# Editing a minibinder against an Actinomycetota FMN reductase-like protein

The target was an NADPH-dependent FMN reductase-like domain-containing protein from Actinomycetota.

Target sequence, possibly a single domain: MNETQKASAGNKIEFVLRDYVRELPHYDGDLDINTDTETPPAVVVDFRREMSEAHAIIIGTPEYNYSLPGGLKNVIDWASRPFAKHCLIGRRVGVFGCTPGERGGKAAVEYLRNIVPLLGATLIGPELLFPKINSLITPDGLLDASVLSPLAELANELAQ

Starting minibinder: MSGELKRFILINPIPLGAEKVKLRIDLDEDEALTVILRRRGEDVYEIDIHKVPKSEAEEVLAQ

Backbone model:
Amino acid sequence: MNETQKASAGNKIEFVLRDYVRELPHYDGDLDINTDTETPPAVVVDFRREMSEAHAIIIGTPEYNYSLPGGLKNVIDWASRPFAKHCLIGRRVGVFGCTPGERGGKAAVEYLRNIVPLLGATLIGPELLFPKINSLITPDGLLDASVLSPLAELANELAQ
Amino acid sequence: MSGELKRFILINPIPLGAEKVKLRIDLDEDEALTVILRRRGEDVYEIDIHKVPKSEAEEVLAQ
Repeated sequence: MNETQKASAGNKIEFVLRDYVRELPHYDGDLDINTDTETPPAVVVDFRREMSEAHAIIIGTPEYNYSLPGGLKNVIDWASRPFAKHCLIGRRVGVFGCTPGERGGKAAVEYLRNIVPLLGATLIGPELLFPKINSLITPDGLLDASVLSPLAELANELAQ
Repeated sequence: MSGELKRFILINPIPLGAEKVKLRIDLDEDEALTVILRRRGEDVYEIDIHKVPKSEAEEVLAQ
């Protein structure tokens, strides 16, 4: 009997969950200075480095006022600089939406899926919308398989 | 190197509260993906994804 599964190479992924929305200051072009003697705030420098070192980025969004949250747009504003050298160029990016209501983030996700390639990233995966997300999370914070399975498929595509 | 470990950053995440999650995702009549997610730290998870014959998927996940 084969005592082990067939040893096949797979995708090993380290997911690092980051709350950049809370961590980054409001975008301010006067603070975004990259000279020999001046740098942006340290948290922005660290953010851009972490993003540049990642194999892929996954952006999850709720929907506020038929769009993405202002704080998430702020993260994108910092991520999209400096011009022609920013951390999103050539980066694999996946997007999904989740909301308590029926929309699943439709408008926010459409917005993100439109701008991500315009910023030079490689948008990967289908439109993923998770409406009524609160009914799909246990009190322990465990996501239902109907959410986890599509996200795992997305991660597998992004790892390619 | 031999590191097939690929770092993903998840921005604005849905909370993951579990220490370990196992999933089977059927691809077609013959094959499935097995997914094993393990918590490595407060905001860090490691995920192993393998494509295997359906006949082997439950044994793989039973680890």

All structures and effects on binding here were computational predictions, and none was measured.

## Strands 1 and 4 and their loops

The first candidate was K6V+I14L. In binder strand 1, K6 had made backbone hydrogen bonds with target K12 and E14, lain against target H55 and A159, and hydrogen-bonded to the A159 backbone. Binder I14, in a loop, had touched target F96, C98 and L143. The pair ranked far worse than the starting design, and the binder could not be placed reliably. Valine may have lacked lysine's reach toward A159, but the edits were not separated.

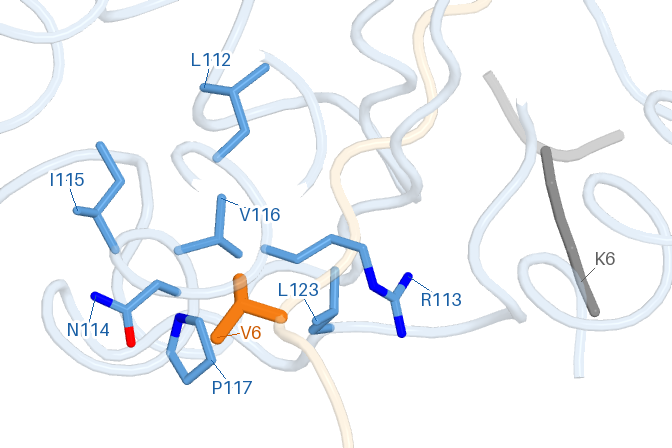
K6V overlaid on the earlier pose near target L112 to P117, with the old side chain gray, the new one orange and target residues blue. Throughout, dashed lines are the polar contacts of just the one model drawn; a bond that most other predictions lack is treated as absent in the text.

Next came N12Q+I49V. Binder N12 had hydrogen-bonded to the backbone of target G60, while I49, in strand 4, had paired backbones with target N11 and touched target N156. Predicted affinity fell. V49 kept both contacts, but Q12 left G60 for target V21, and binder L10 lost target F15. The longer amide may have fitted poorly beside G60, although I49V could also have contributed.

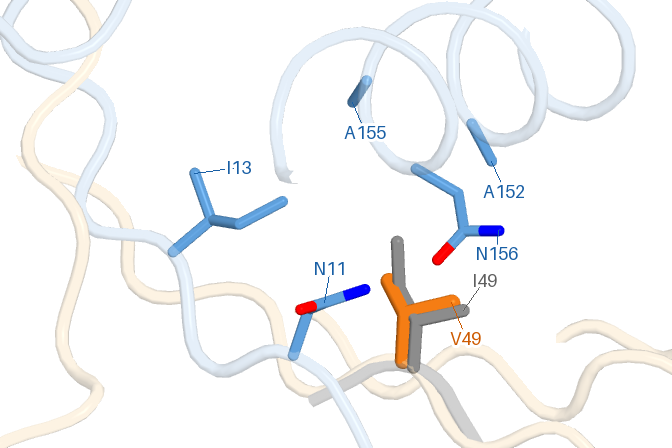
I49V with target N11, I13, A152, A155 and N156.

R7A shortened a strand 1 residue that had formed a salt bridge with target E14, rested on target V16 and paired backbones with target H55. The modelled interaction became much weaker, with no dependable pose. Alanine offers neither a charge nor a long aliphatic stem, and either loss could have mattered.

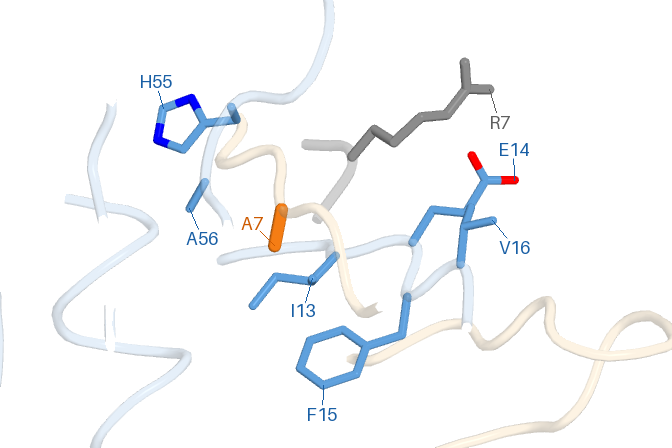
R7A overlaid on the earlier pose, with target E14, V16 and H55.

I47T+I49Y changed strand 4, where I47 had paired backbones with target I13 and touched target F15, and I49 had met target N11 and N156. The calculation disfavored this candidate and left its placement uncertain. A polar threonine beside F15 or a bulky tyrosine beside N156 might have disturbed the strand pairing.

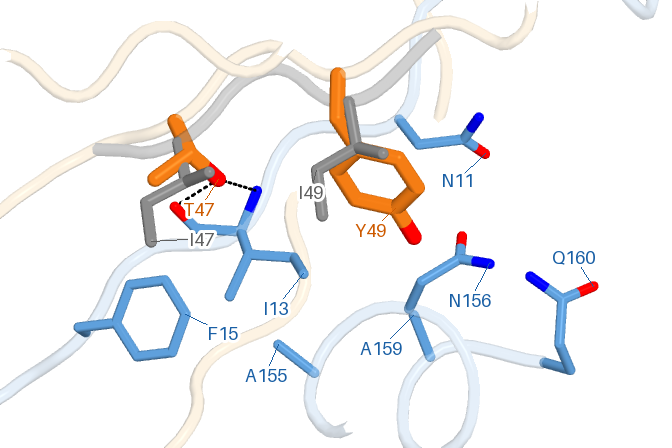
I47T+I49Y with target N11, I13, F15 and N156.

D43K+I47K replaced the same neighbor of target F15, along with binder D43, a loop residue that had touched target L17 and bonded to its backbone. Predicted affinity fell sharply, and no trustworthy pose emerged. Burying a charge against a phenyl ring was a plausible cost, though the charge reversal at position 43 could not be excluded.

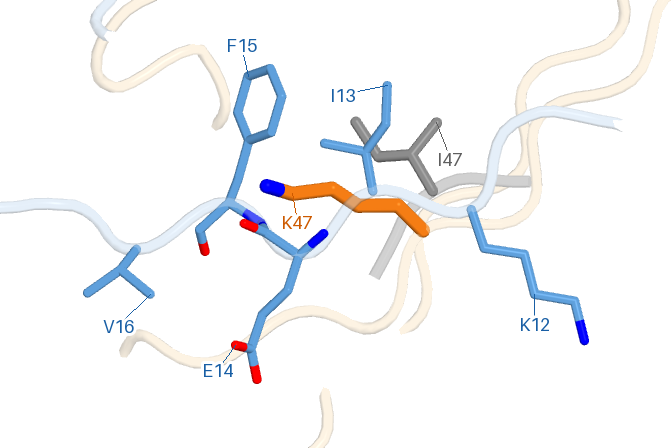
I47K overlaid on the earlier pose, with target K12 to V16.

V44N altered a strand 4 valine that had leaned on target E14. The predicted effect was negative, even though N44 hydrogen-bonded to E14. Such bonds compete with water, and this one may not have repaid the loss of valine's packing and its preference for strands.

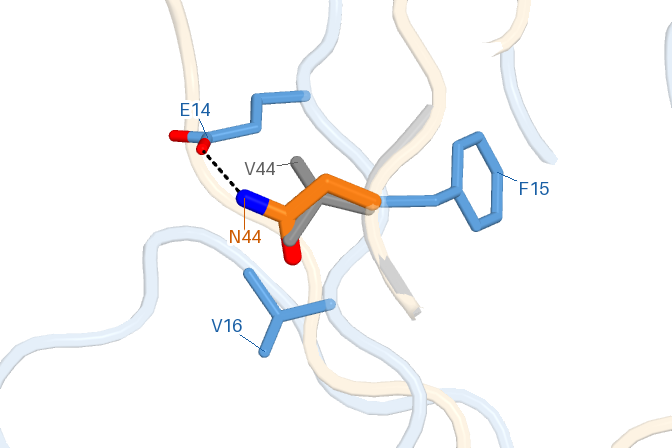
V44N with target E14, F15 and V16.

F8R exchanged a strand 1 ring that had nestled among target I13, F15, H55, A56, I58, A155, L158 and A159. The candidate ranked far worse, so the starting sequence remained the working design. No reliable contacts could be assigned, but this largely nonpolar pocket probably could not satisfy arginine's charge.

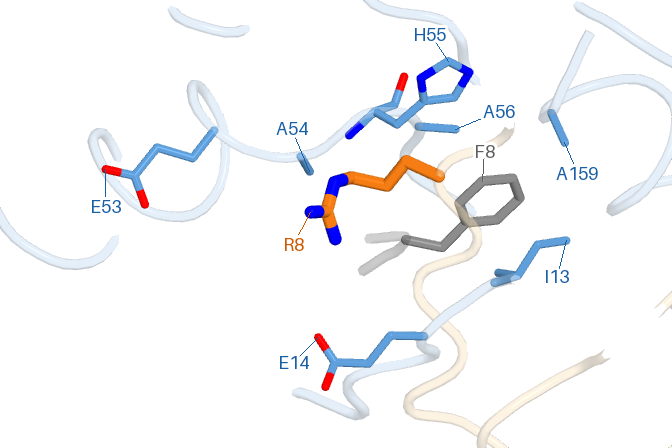
F8R overlaid on the earlier pose, with target I13, H55, A56 and A159.

M1S+I47V changed the binder's first residue, which had no lasting target contact, and trimmed the isoleucine beside target I13 and F15. The modelled interaction grew stronger, and both edits entered the working design. V47 kept the same contacts and S1 made no stable ones, so the contacts did not explain the gain or show which edit produced it.

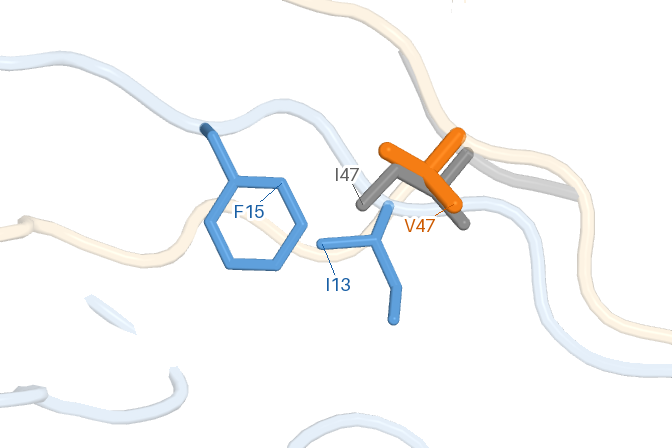
I47V with target I13 and F15.

R7Q+V47L edited the binder's salt-bridge partner for target E14 and its new valine against target F15. Predicted affinity dropped relative to the working design. Q7 still touched target V16 but offered E14 only a neutral hydrogen bond, while L47 added packing against target I13. Either the lost charge or the reshaped strand 4 side chain could have been responsible.

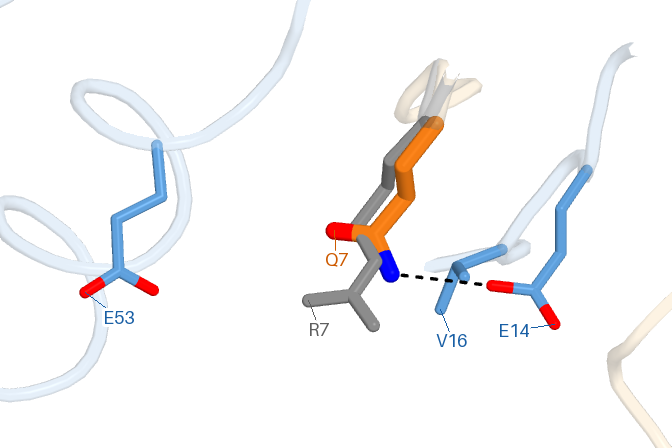
R7Q with target E14, V16 and E53.

V47L was then made alone, replacing the valine that touched target F15 and paired backbones with target I13. It too ranked worse, despite added side-chain contact with I13. Valine branches at its beta carbon and may have suited this strand better than leucine did. Because V47L carried its own penalty, the cost of R7Q remained unknown.

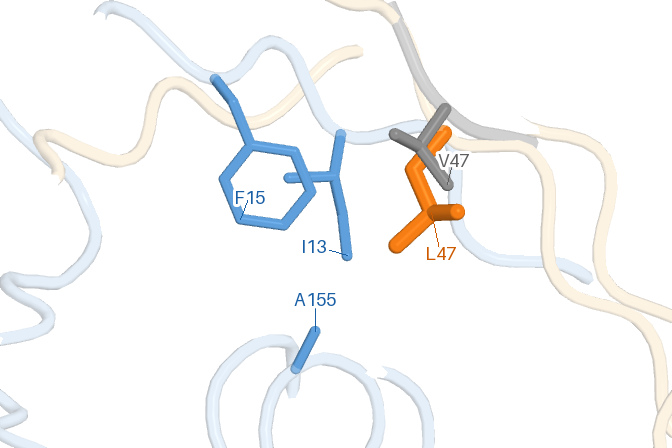
V47L with target I13, F15 and A155.

## The far half of strand 1, and strand 2

I9Q replaced a binder isoleucine that had been surrounded by target R18, Y20, E50, M51, A54 and I57. The predicted effect was strongly negative. Q9 retained backbone bonds to target A56 and I58, but of its packing partners only M51 remained. Nearby, binder L10 lost its backbone bond to R18, and binder I11 lost Y20 and I57. A polar amide apparently could not fill this site as isoleucine had, and its neighbors loosened too.

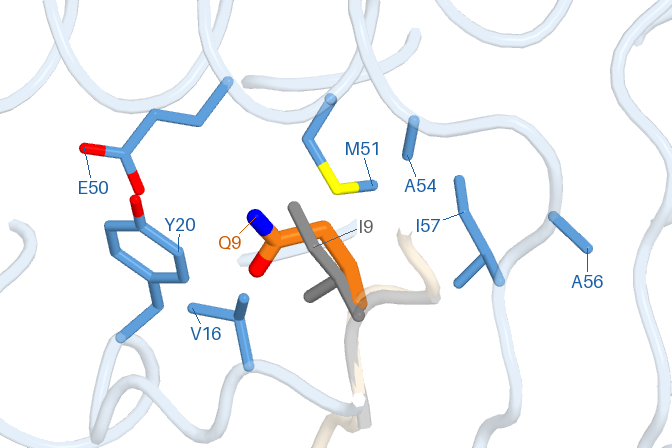
I9Q with target Y20, E50, M51, A54 and I57.

L10M+I25V spanned two binder strands. L10 had touched target F15, L17 and I58, and I25, in strand 2, had rested on target helix residues S149 and E153. The calculation favored the pair, and both were carried forward. M10 kept F15 and I58 and reached target F96. V25 held its contacts, while binder L23 gained S149 and binder L27 gained E153. Flexible methionine may have fitted better between the rings, or the smaller valine may have let strand 2 settle against the helix.

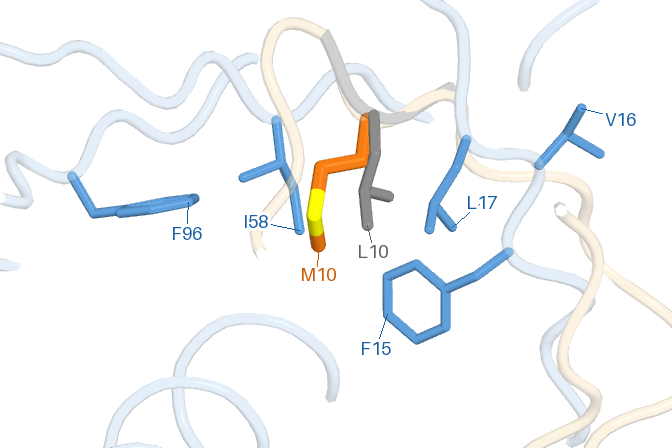
L10M with target F15, L17, I58 and F96.

I11Y+L16I followed. Binder I11 had lain against target Y20, M51, I57 and I59, whereas binder L16, in a loop, had only grazed target G141 and L143. The modelled interaction weakened greatly. Y11 kept its backbone bonds to target I58 and G60, but its ring met target D19, V21 and L72, and binder I9 lost Y20. Binder I16 stayed peripheral. Tyrosine was perhaps too large for the original site, though it was not tested alone.

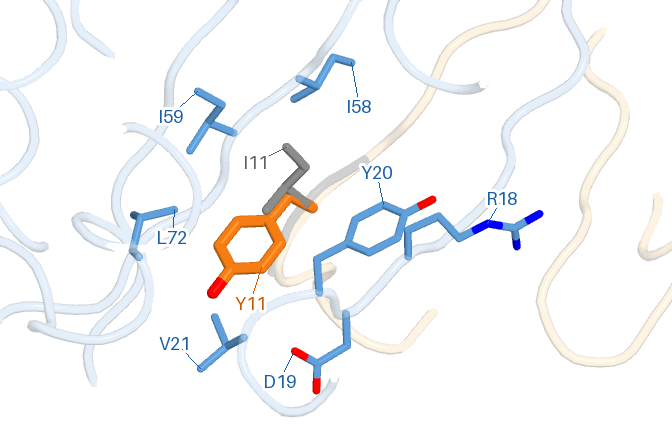
I11Y with target D19, Y20, V21, I59 and L72.

## The loops flanking strand 1

I14L+G17N+G41E combined three binder edits. I14 had touched target F96, C98 and L143, G17 had paired backbones with target G141, and G41, in strand 3, had made no persistent contact. Predicted affinity rose, and all three joined the working design. L14 added target I133, N17 kept the backbone bond, and E41 still had no regular partner. Binder P15 also gained target I137. Closer loop packing was a possible reason, but no single edit could be credited. The presence of I14L here suggested that K6V had been the first candidate's problem.

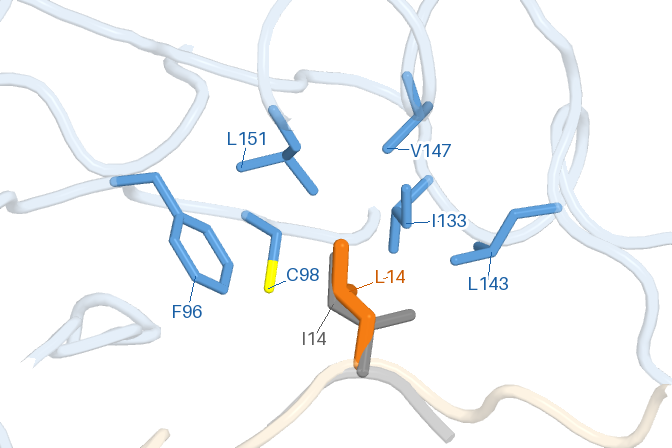
I14L with target F96, C98, I133 and L143.

N12S shortened the binder asparagine that had hydrogen-bonded to target G60. The candidate ranked better and became the working design. S12 gave up that bond and only brushed target G60 and F96. Binder P13, however, gained target G60 and C98, and binder F8 regained target I58, although binder M10 and I11 shed some packing. A smaller residue may have let the loop sit closer, consistent with the decline in the earlier candidate containing N12Q.

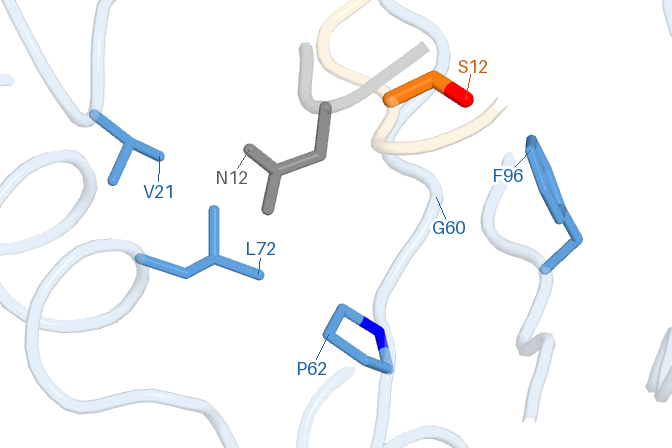
N12S with target V21, G60, P62 and F96.

L5E put a charge in the loop before strand 1, where binder L5 had touched target K12, I13 and E14. Predicted affinity was essentially unchanged, and the working design kept leucine. E5 lost K12 and sat near the like-charged E14, while binder R40 formed a salt bridge with that same target residue. These effects may have cancelled.

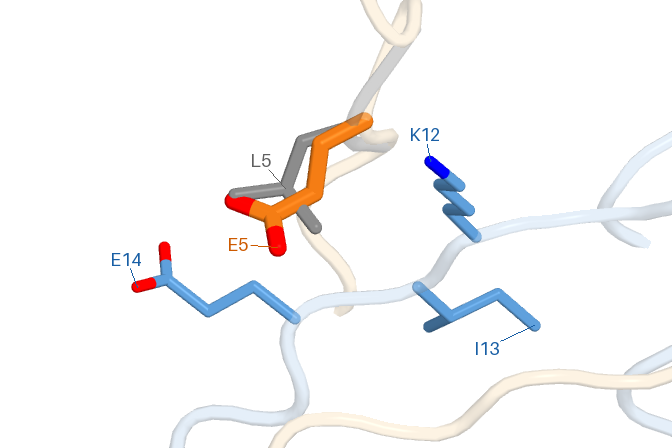
L5E with target K12, I13 and E14.

## The whole interface

The best design carried M1S+L10M+N12S+I14L+G17N+I25V+G41E+I47V. It ranked far better than the start, and its interface was predicted with confidence.

Final sequence: SSGELKRFIMISPLPLNAEKVKLRVDLDEDEALTVILRRREEDVYEVDIHKVPKSEAEEVLAQ

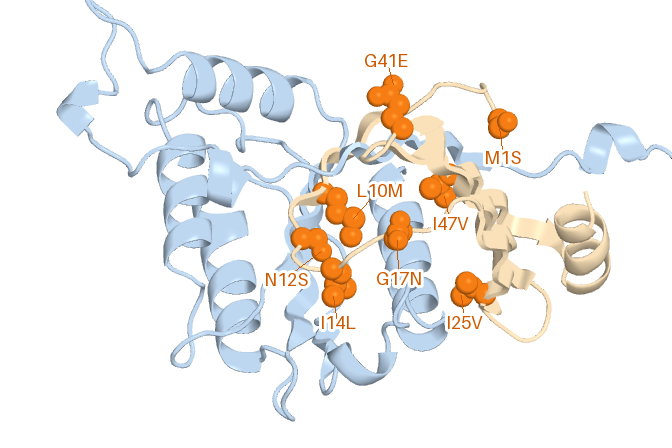
The final complex, with the target pale blue, the binder pale orange and side chains that differ from the start as orange spheres.

The predictions favored a binder whose strands 1 and 4 paired with the target's backbone and supplied well-fitted nonpolar side chains. In strand 1, that meant an aromatic F8 in the pocket beside target F15 and L158, with isoleucines at 9 and 11 near target Y20. Long, basic K6 and R7 were retained, the latter facing target E14. In strand 4, valine was preferred to asparagine at 44 and to leucine at 47. A small serine was favored at binder position 12, while binder M10, L14 and V25 were supported only in combinations.

The calculation disfavored charged or polar replacements at binder positions 8 and 9, alanine at 7, and combinations containing valine at 6, tyrosine at 11, or lysine or threonine at 47. An extra contact or hydrogen bond did not by itself raise predicted affinity, and side-chain fit appeared to matter more.